# Interface swaps in a nanobody against a Ciona UPAR/Ly6 domain protein

The nanobody covers a mixed surface of strands, loops and helix on a UPAR/Ly6 domain-containing protein from Ciona intestinalis, where both charged and hydrophobic side chains are exposed.

Target: MYLNYFVRPPRRGLRCLVCYKARSHEECEATGTIKRCLRNEQQCATDIRTLNWGRKEITKYCKQEAACLNERKQNPVDCRNNGPNKLCRCCCGSDLCNMDATLCTGSI

Starting nanobody: QVQLVESGGGLVQAEGSLRLSCLVSGDISGIYVLGWYRQAPGKQREFVARIMSSGRTKYADSVRGRFTISKDNSKKTLYLQMGSLQPEDTAVYYCRLRTENQYWGQGTQVTVSS

Co-folded model of the target and the binder:
């Protein structure tokens, strides 16, 4: 069956929590899904946007390492402790590493 | 096909203890999250505790220090050891498995009398 040589065997891919614009990490964990990331997505991401009146929007997803490295360079400007519209973008590289809130509380 | 069956619920007096079990049937390998949720009459289902395939745990603040989640991989069983039970812990307790899919058990009733 030579056609099967081009089909990759089942294997573990990185697993990440996925949620969109949750109001808290707890909401994201309760309502989000666990996804197997694509082969070129080797990081789990957490984006935390602080809105007016201190409300938060939290998005978690699979992400390419190159995008994570580029965003790390942007965090000193975008993830400041003052002003509205703060955006903190954090990545990590192990299974389900973005389930916990502590990975993006101040670490880049 | 994965199925979850809870057991161990019942009536217990305040300050008492119970251990809930959730038997997982079917193949679950790789990365997963197992957890307990509960629903009291007239309330929304709420998170109690979860344990990841790695062994890492998390608890709701309301049960921290009183409840312990654990698993036995060889028996494919999730446990919730509940201590210092109060009437406010009265609820139907549900086992939840998360993989790329989501599964719920049928629930087991826990009633804590004063």
């Amino acid at each position: 069956m030579y056609l099967n040589y081009f089909v990759r065997p089942p294997r573990r891919g990185l697993r990440c929590l996925v949620c969109y614009k949750a109001r808290s990490h707890e909401e994201c964990e309760a309502t989000g899904t666990i996804k197997r990331c694509l082969r070129n997505e080797q990081q789990c991401a957490t984006d935390i946007r602080t809105l007016n009146w201190g409300r938060k929007e939290i998005t978690k997803y699979c992400k390419q390492e190159a995008a994570c490295l580029n965003e790390r360079k942007q965090n000193p400007v975008d993830c400041r402790n003052n002003g509205p519209n703060k955006l903190c973008r954090c990545c990590c590289g192990s299974d389900l590493c973005n389930m916990d809130a502590t990975l993006c509380t101040g670490s880049i | 096909q994965v199925q979850l069956v809870e057991s161990g619920g019942g009536l217990v007096q305040a300050e008492g203890s119970l251990r809930l079990s959730c038997l997982v049937s079917g193949d679950i390998s790789g990365i997963y999250v197992l957890g307990w949720y509960r629903q009291a009459p007239g309330k929304q289902r709420e998170f109690v505790a979860r344990i990841m395939s790695s062994g890492r745990t998390k608890y709701a603040d309301s049960v921290r220090g009183r409840f312990t989640i654990s698993k036995d991989n060889s028996k494919k069983t999730l446990y919730l050891q509940m201590g210092s039970l109060q009437p406010e812990d009265t609820a139907v307790y549900y086992c939840r498995l998360r993989t790329e899919n989501q599964y719920w058990g049928q629930g087991t009733q826990v009633t804590v009398s004063s």

All structures are computed, and every statement about binding comes from a prediction rather than a measurement. Numbering is sequential along each chain, not by an antibody scheme, and residues are the nanobody's unless marked as the target's.

At the start, CDR1 residues I31 and V33 rest against target R15, D95, L96 and M99. CDR2 offers R50, R56 and K58 to the acidic target residues E29 and D100. In CDR3, R96 and R98 hydrogen-bond to the target backbone, while E100 pairs with target R15 and R36. Each trial modifies the best design so far, called the working design.

Trial 1. S29→D + I31→T + T99→S scores above the starting design and is carried forward. D29 forms a salt bridge with target R15, where serine had no stable partner. T31 keeps isoleucine's packing and adds a hydrogen bond to target D95, while position 99 still only grazes target I34. The nanobody shifts, and V33 leaves target M99. The new polar contacts plausibly account for the gain.

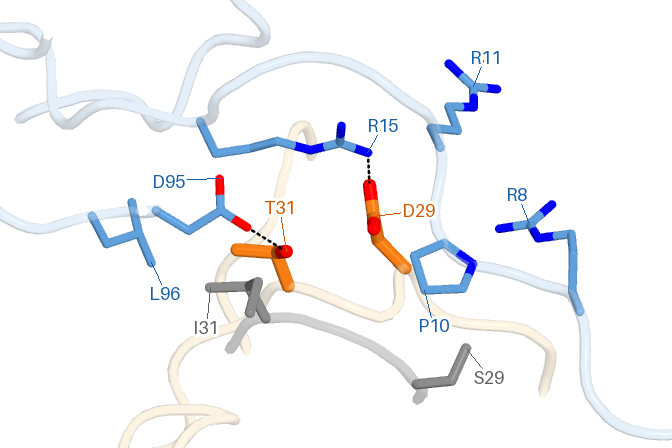
I31→T and S29→D near target R15, D95 and L96, with old side chains gray, new ones orange and target residues blue. Here and below, any dashes link polar atoms that lie close in one sampled model; the text goes by what most predictions agree on, which may be fewer bonds.

Trial 2. With Y32→F + R56→H + S99→N, the modelled interaction gets weaker. The salt bridge from R56 to target D100 becomes a hydrogen bond, and positions 32 and 99 remain marginal. V33 regains target M99 and E100 reaches the backbone of target R36, so the contacts give no clear cause.

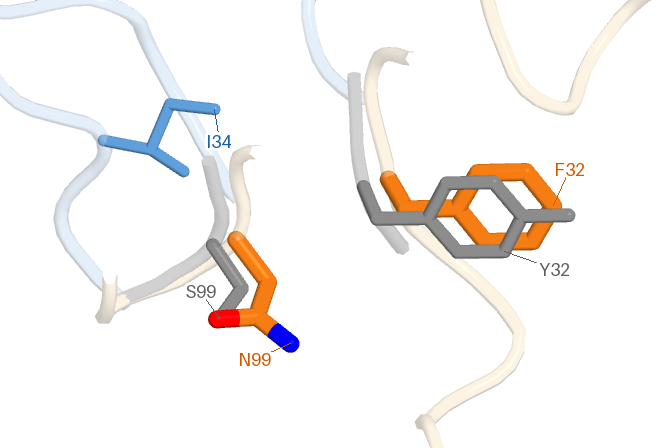
Y32→F and S99→N with target I34.

Trial 3. D27→S + T31→I + R56→K scores far below the working design. Lysine preserves the salt bridge to target D100, but the nanobody repositions, with Y32 settling against target R15 and I34. I31 holds none of threonine's contacts, and D29 separates from target R15. Displacement of CDR1 is the likely cost.

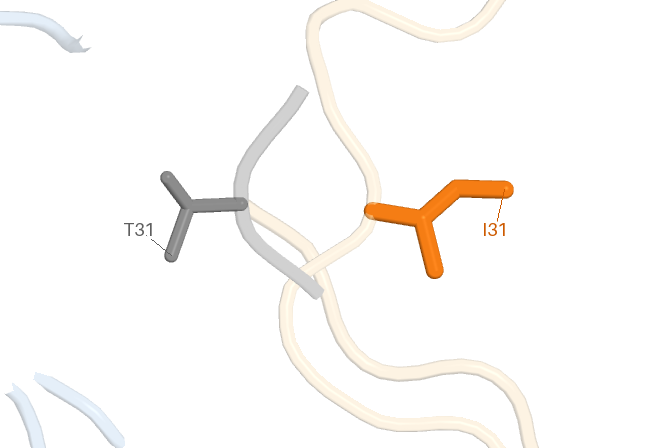
T31→I, with the earlier nanobody overlaid on the new pose.

Trial 4. D27→Q + T31→Y + R96→K is predicted to be strongly deleterious. The variant cannot be placed reliably, so its contacts are unknown. Tyrosine may be too large for threonine's site among target R15, D95 and L96, although R96, which bonded to the backbone of target A30, also changes.

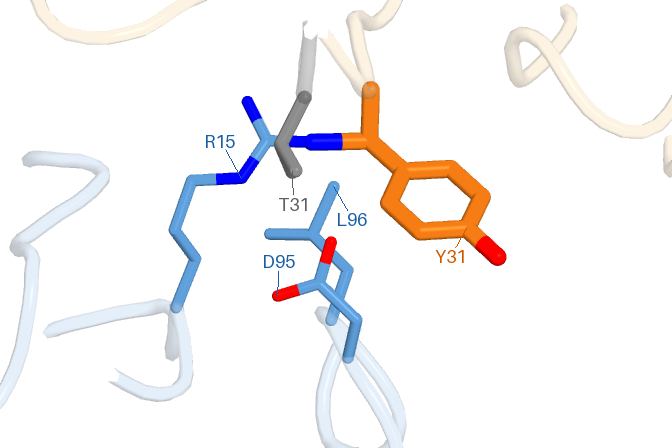
T31→Y beside target R15, D95 and L96.

Trial 5. R98→Q + S99→R + E100→M makes the modelled interaction much weaker. Q98 retains the hydrogen bonds to the backbone of target E29 and G32, and R99 pairs its backbone with that of target I34. Methionine, however, cannot replace glutamate's salt bridges to target R11 and R36, and D29 loses target R15 as the nanobody moves. The lost charge pairs probably outweigh the additions.

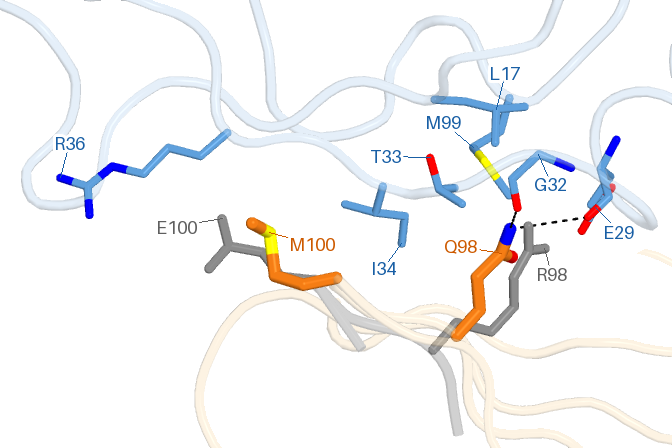
R98→Q and E100→M near target E29, G32, I34 and R36.

Trial 6. D29→G + T31→Y + R50→K scores far below the working design, and no dependable arrangement emerges. Glycine removes the charge facing target R15, tyrosine again adds bulk, and lysine may not span target E29 and D100 as arginine does. Any of these could contribute.

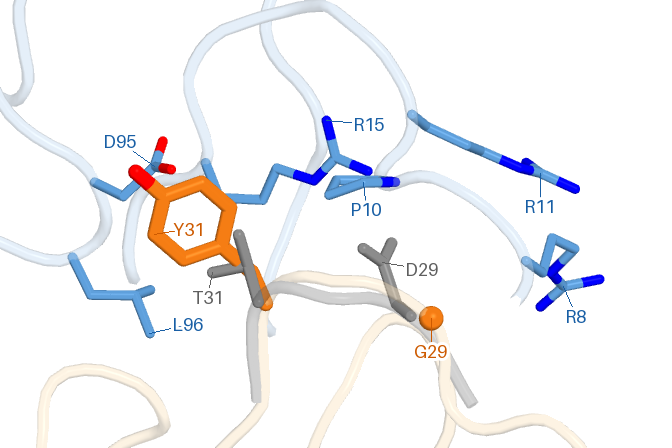
T31→Y and D29→G overlaid on the earlier pose, near target R15, D95 and L96.

Trial 7. D29→F + R56→S + S99→T is predicted to be highly deleterious. Neither F29 nor S56 finds a lasting partner, so the salt bridges to target R15 and D100 disappear together, and their costs cannot be separated. Position 99 remains at the fringe of target I34.

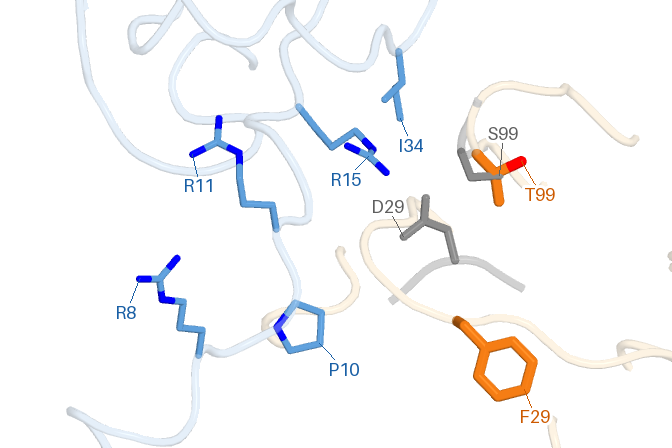
D29→F and S99→T with target R15 and I34.

Trial 8. After V33→R + R56→H + R98→H, the modelled interaction gets much weaker, and the nanobody's placement is uncertain. Arginine puts a long, charged chain where valine lay near the hydrophobic target residues I34, L96 and M99. H98 may also fall short of the target backbone that R98 reached.

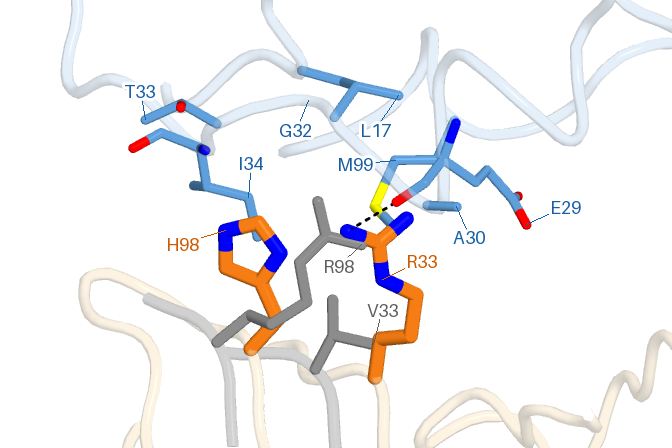
R98→H and V33→R near target E29, G32, I34 and M99.

Trial 9. D29→I + R50→W + R98→V scores far below the working design and yields no trustworthy complex. Hydrophobic side chains replace those that paired with target R15, E29 and D100 or bonded to the target backbone, which probably leaves these polar groups poorly matched.

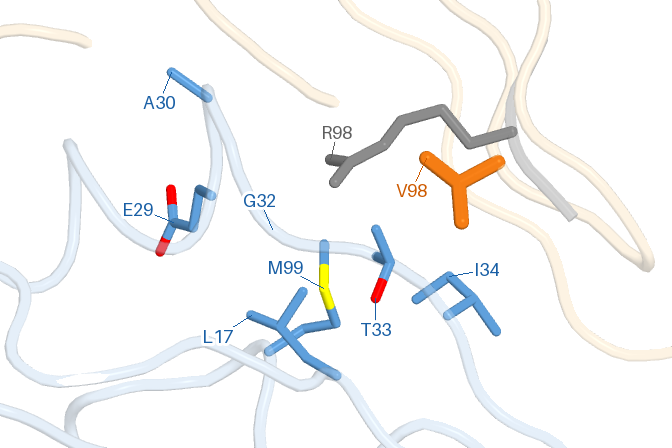
R98→V near target E29, G32 and I34.

Trial 10. I28→V + T31→V + S99→T is predicted to be beneficial, and the variant becomes the working design. V28 lies against target V7 and makes a backbone-to-backbone hydrogen bond with target R8, which isoleucine only brushed. V31 gives up the hydrogen bond to target D95 but extends its packing to target P10, suggesting that compact shape matters more here than a hydroxyl. T99 stays peripheral, while E100 gains a bond to the backbone of target R36.

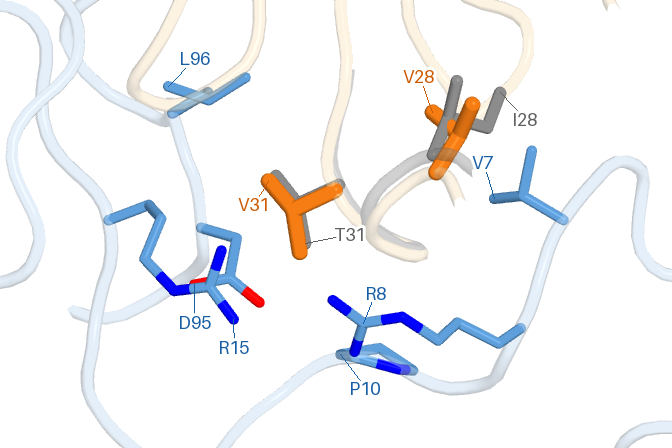
T31→V and I28→V with target V7, R8, P10 and D95.

Trial 11. With Y32→F + R50→K + R56→P, the modelled interaction becomes far weaker, and its geometry is unresolved. In the working design, Y32 leans on target F6 and V7, and both arginines pair with target D100. Lysine may reproduce R50's contacts poorly, and proline may distort CDR2.

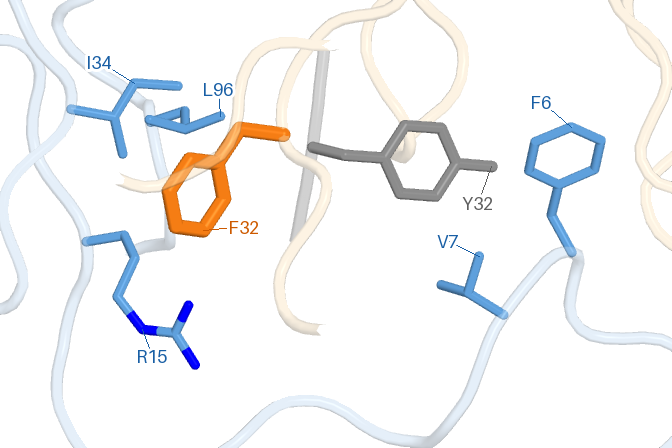
Y32→F overlaid on the earlier pose, near target F6 and V7.

Trial 12. D27→T + V31→T + V33→L scores far below the working design. T27 loses aspartate's salt bridge to target R8, T31 trades target P10 for the hydrogen bond to target D95, and L33 reaches target I34. Elsewhere, V24, V28 and D29 lose their links to target F6, R8 and R15, respectively, suggesting a general loosening around CDR1.

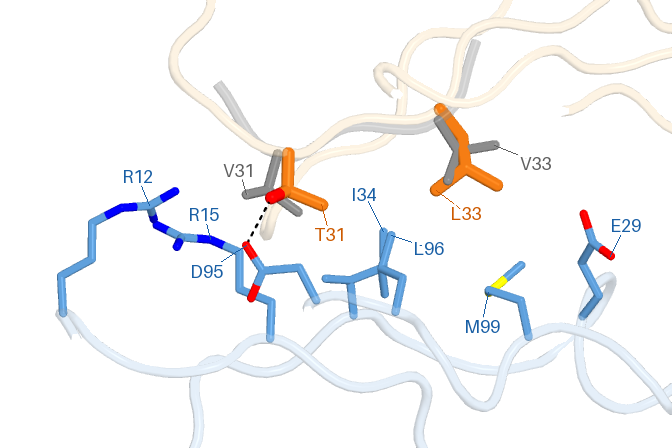
V31→T and V33→L near target R15, I34, D95 and L96.

Trial 13. D29→S + Y32→H + R50→Y is predicted to be strongly deleterious. The model is too uncertain to show new contacts. Removing the charges that faced target R15, E29 and D100 is a plausible cause, though H32 may contribute.

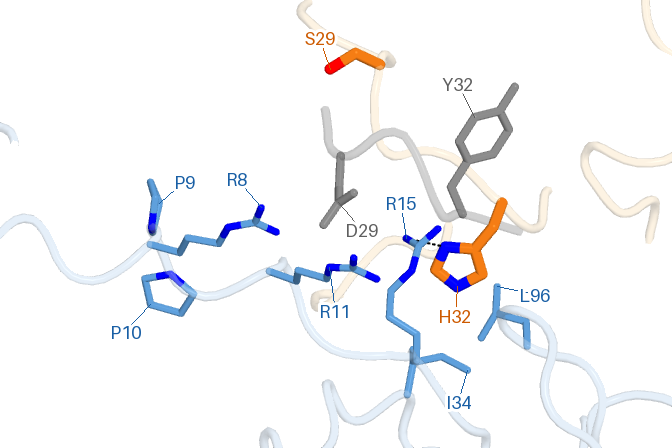
Y32→H and D29→S near target R15, I34 and L96.

Trial 14. With M52→I + R56→S + K58→R, the modelled interaction gets stronger, and these swaps join the working design. I52 contacts both target L96 and M99, where methionine covered only the latter. S56 hydrogen-bonds to target D100, so a salt bridge from this position appears dispensable. R58 keeps the pairing with target E29 but not target E26, and E100 loses target R11. Better hydrophobic packing may offset these losses.

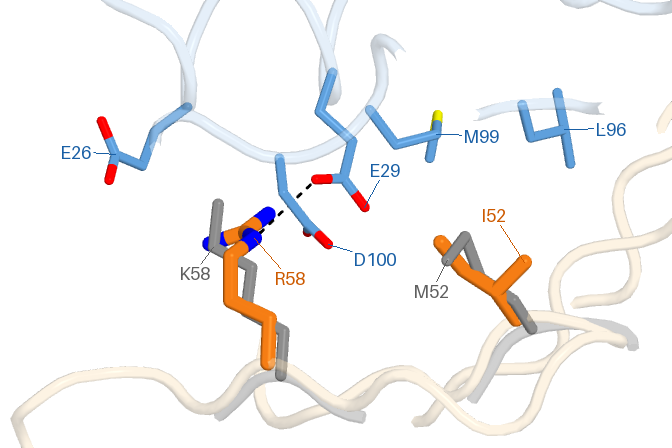
M52→I and K58→R with target E26, E29, L96 and M99.

Trial 15. Y32→M + R98→L + E100→Q scores below the working design. In a shifted complex, M32 meets target F6, L98 meets target I34, and R50 and R96 gain hydrogen bonds to the target backbone. Q100 makes a backbone hydrogen bond with target T33. These gains apparently fail to replace R98's hydrogen bonds and E100's salt bridge to target R36.

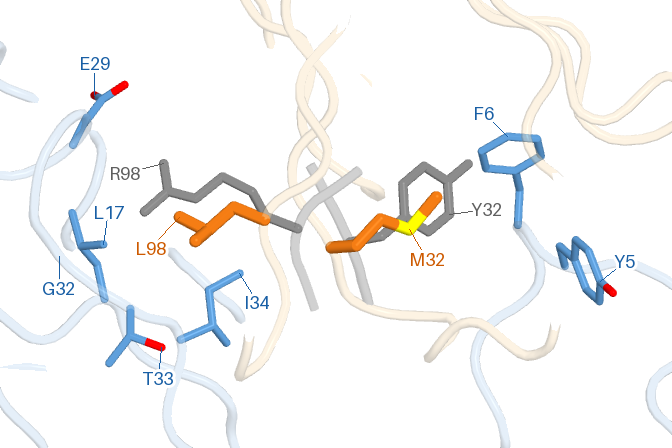
R98→L and Y32→M near target F6, E29, G32 and I34.

Trial 16. V28→L + D29→S + I52→L leaves the modelled interaction much weaker. L28 and S29 make no consistent contact, and L52 retains target M99 but not target L96. As the nanobody moves, D27 loses target R8 and V31 loses target R15 and D95. The release of much of CDR1 probably explains the decline.

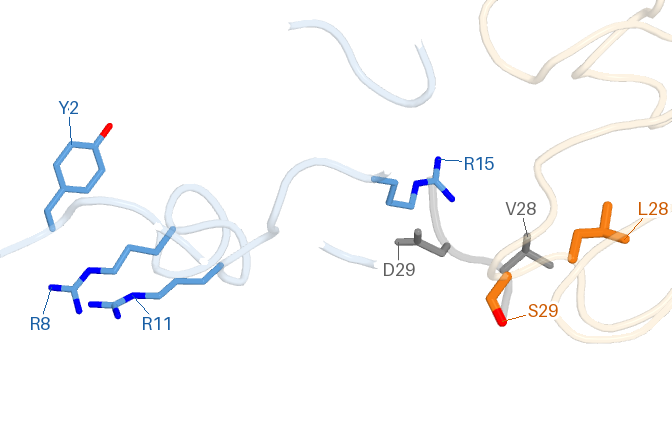
D29→S and V28→L near target R8 and R15.

Trial 17. G26→S + Y32→L + R50→F is predicted to be highly deleterious. Position 26 stays unengaged, while F50 lies against target E29 and M99 without arginine's salt bridges. The nanobody reorients, bringing L32 onto target R15 and I34 and framework residues Y37 and F47 into the interface. This seems poor compensation, since D27 also loses target R8, and D29 and V31 lose target R15.

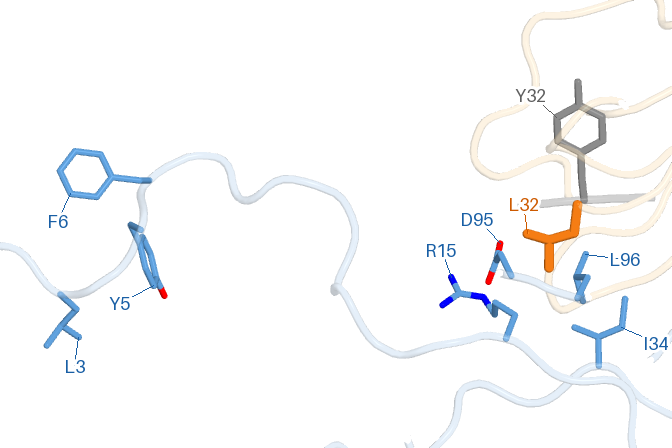
Y32→L near target R15 and I34.

The best design overall comes from trial 14 and scores far above the start, with a confidently predicted interface. Its net changes are I28→V + S29→D + I31→V + M52→I + R56→S + K58→R.

Final nanobody: QVQLVESGGGLVQAEGSLRLSCLVSGDVDGVYVLGWYRQAPGKQREFVARIISSGSTRYADSVRGRFTISKDNSKKTLYLQMGSLQPEDTAVYYCRLRTENQYWGQGTQVTVSS

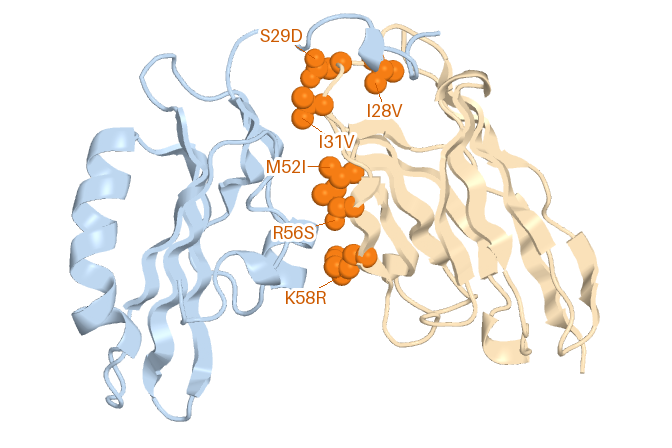
The final complex, with the target pale blue, the nanobody pale orange and side chains that differ from the start as orange spheres.

Because swaps always come in groups, preferences at single positions are inferences. The predictions favor matched charges: acidic D27, D29 and E100 facing target R8, R15 and R36, respectively, with R50 spanning target E29 and D100, and R58 also pairing with target E29. Support is most consistent for D29 and R50, since every variant that replaces either scores far lower.

They also favor a compact valine at 31 against target P10, R15, D95 and L96, isoleucine at 52 over target L96 and M99, and arginine at 98 donating hydrogen bonds to the target backbone. Position 56 can be small and polar, and position 99 makes little contact as serine or threonine. The predictions argue against bulky residues at 31, lysine or aromatics at 50, and trading the salt bridges of D29 or E100 for extra packing.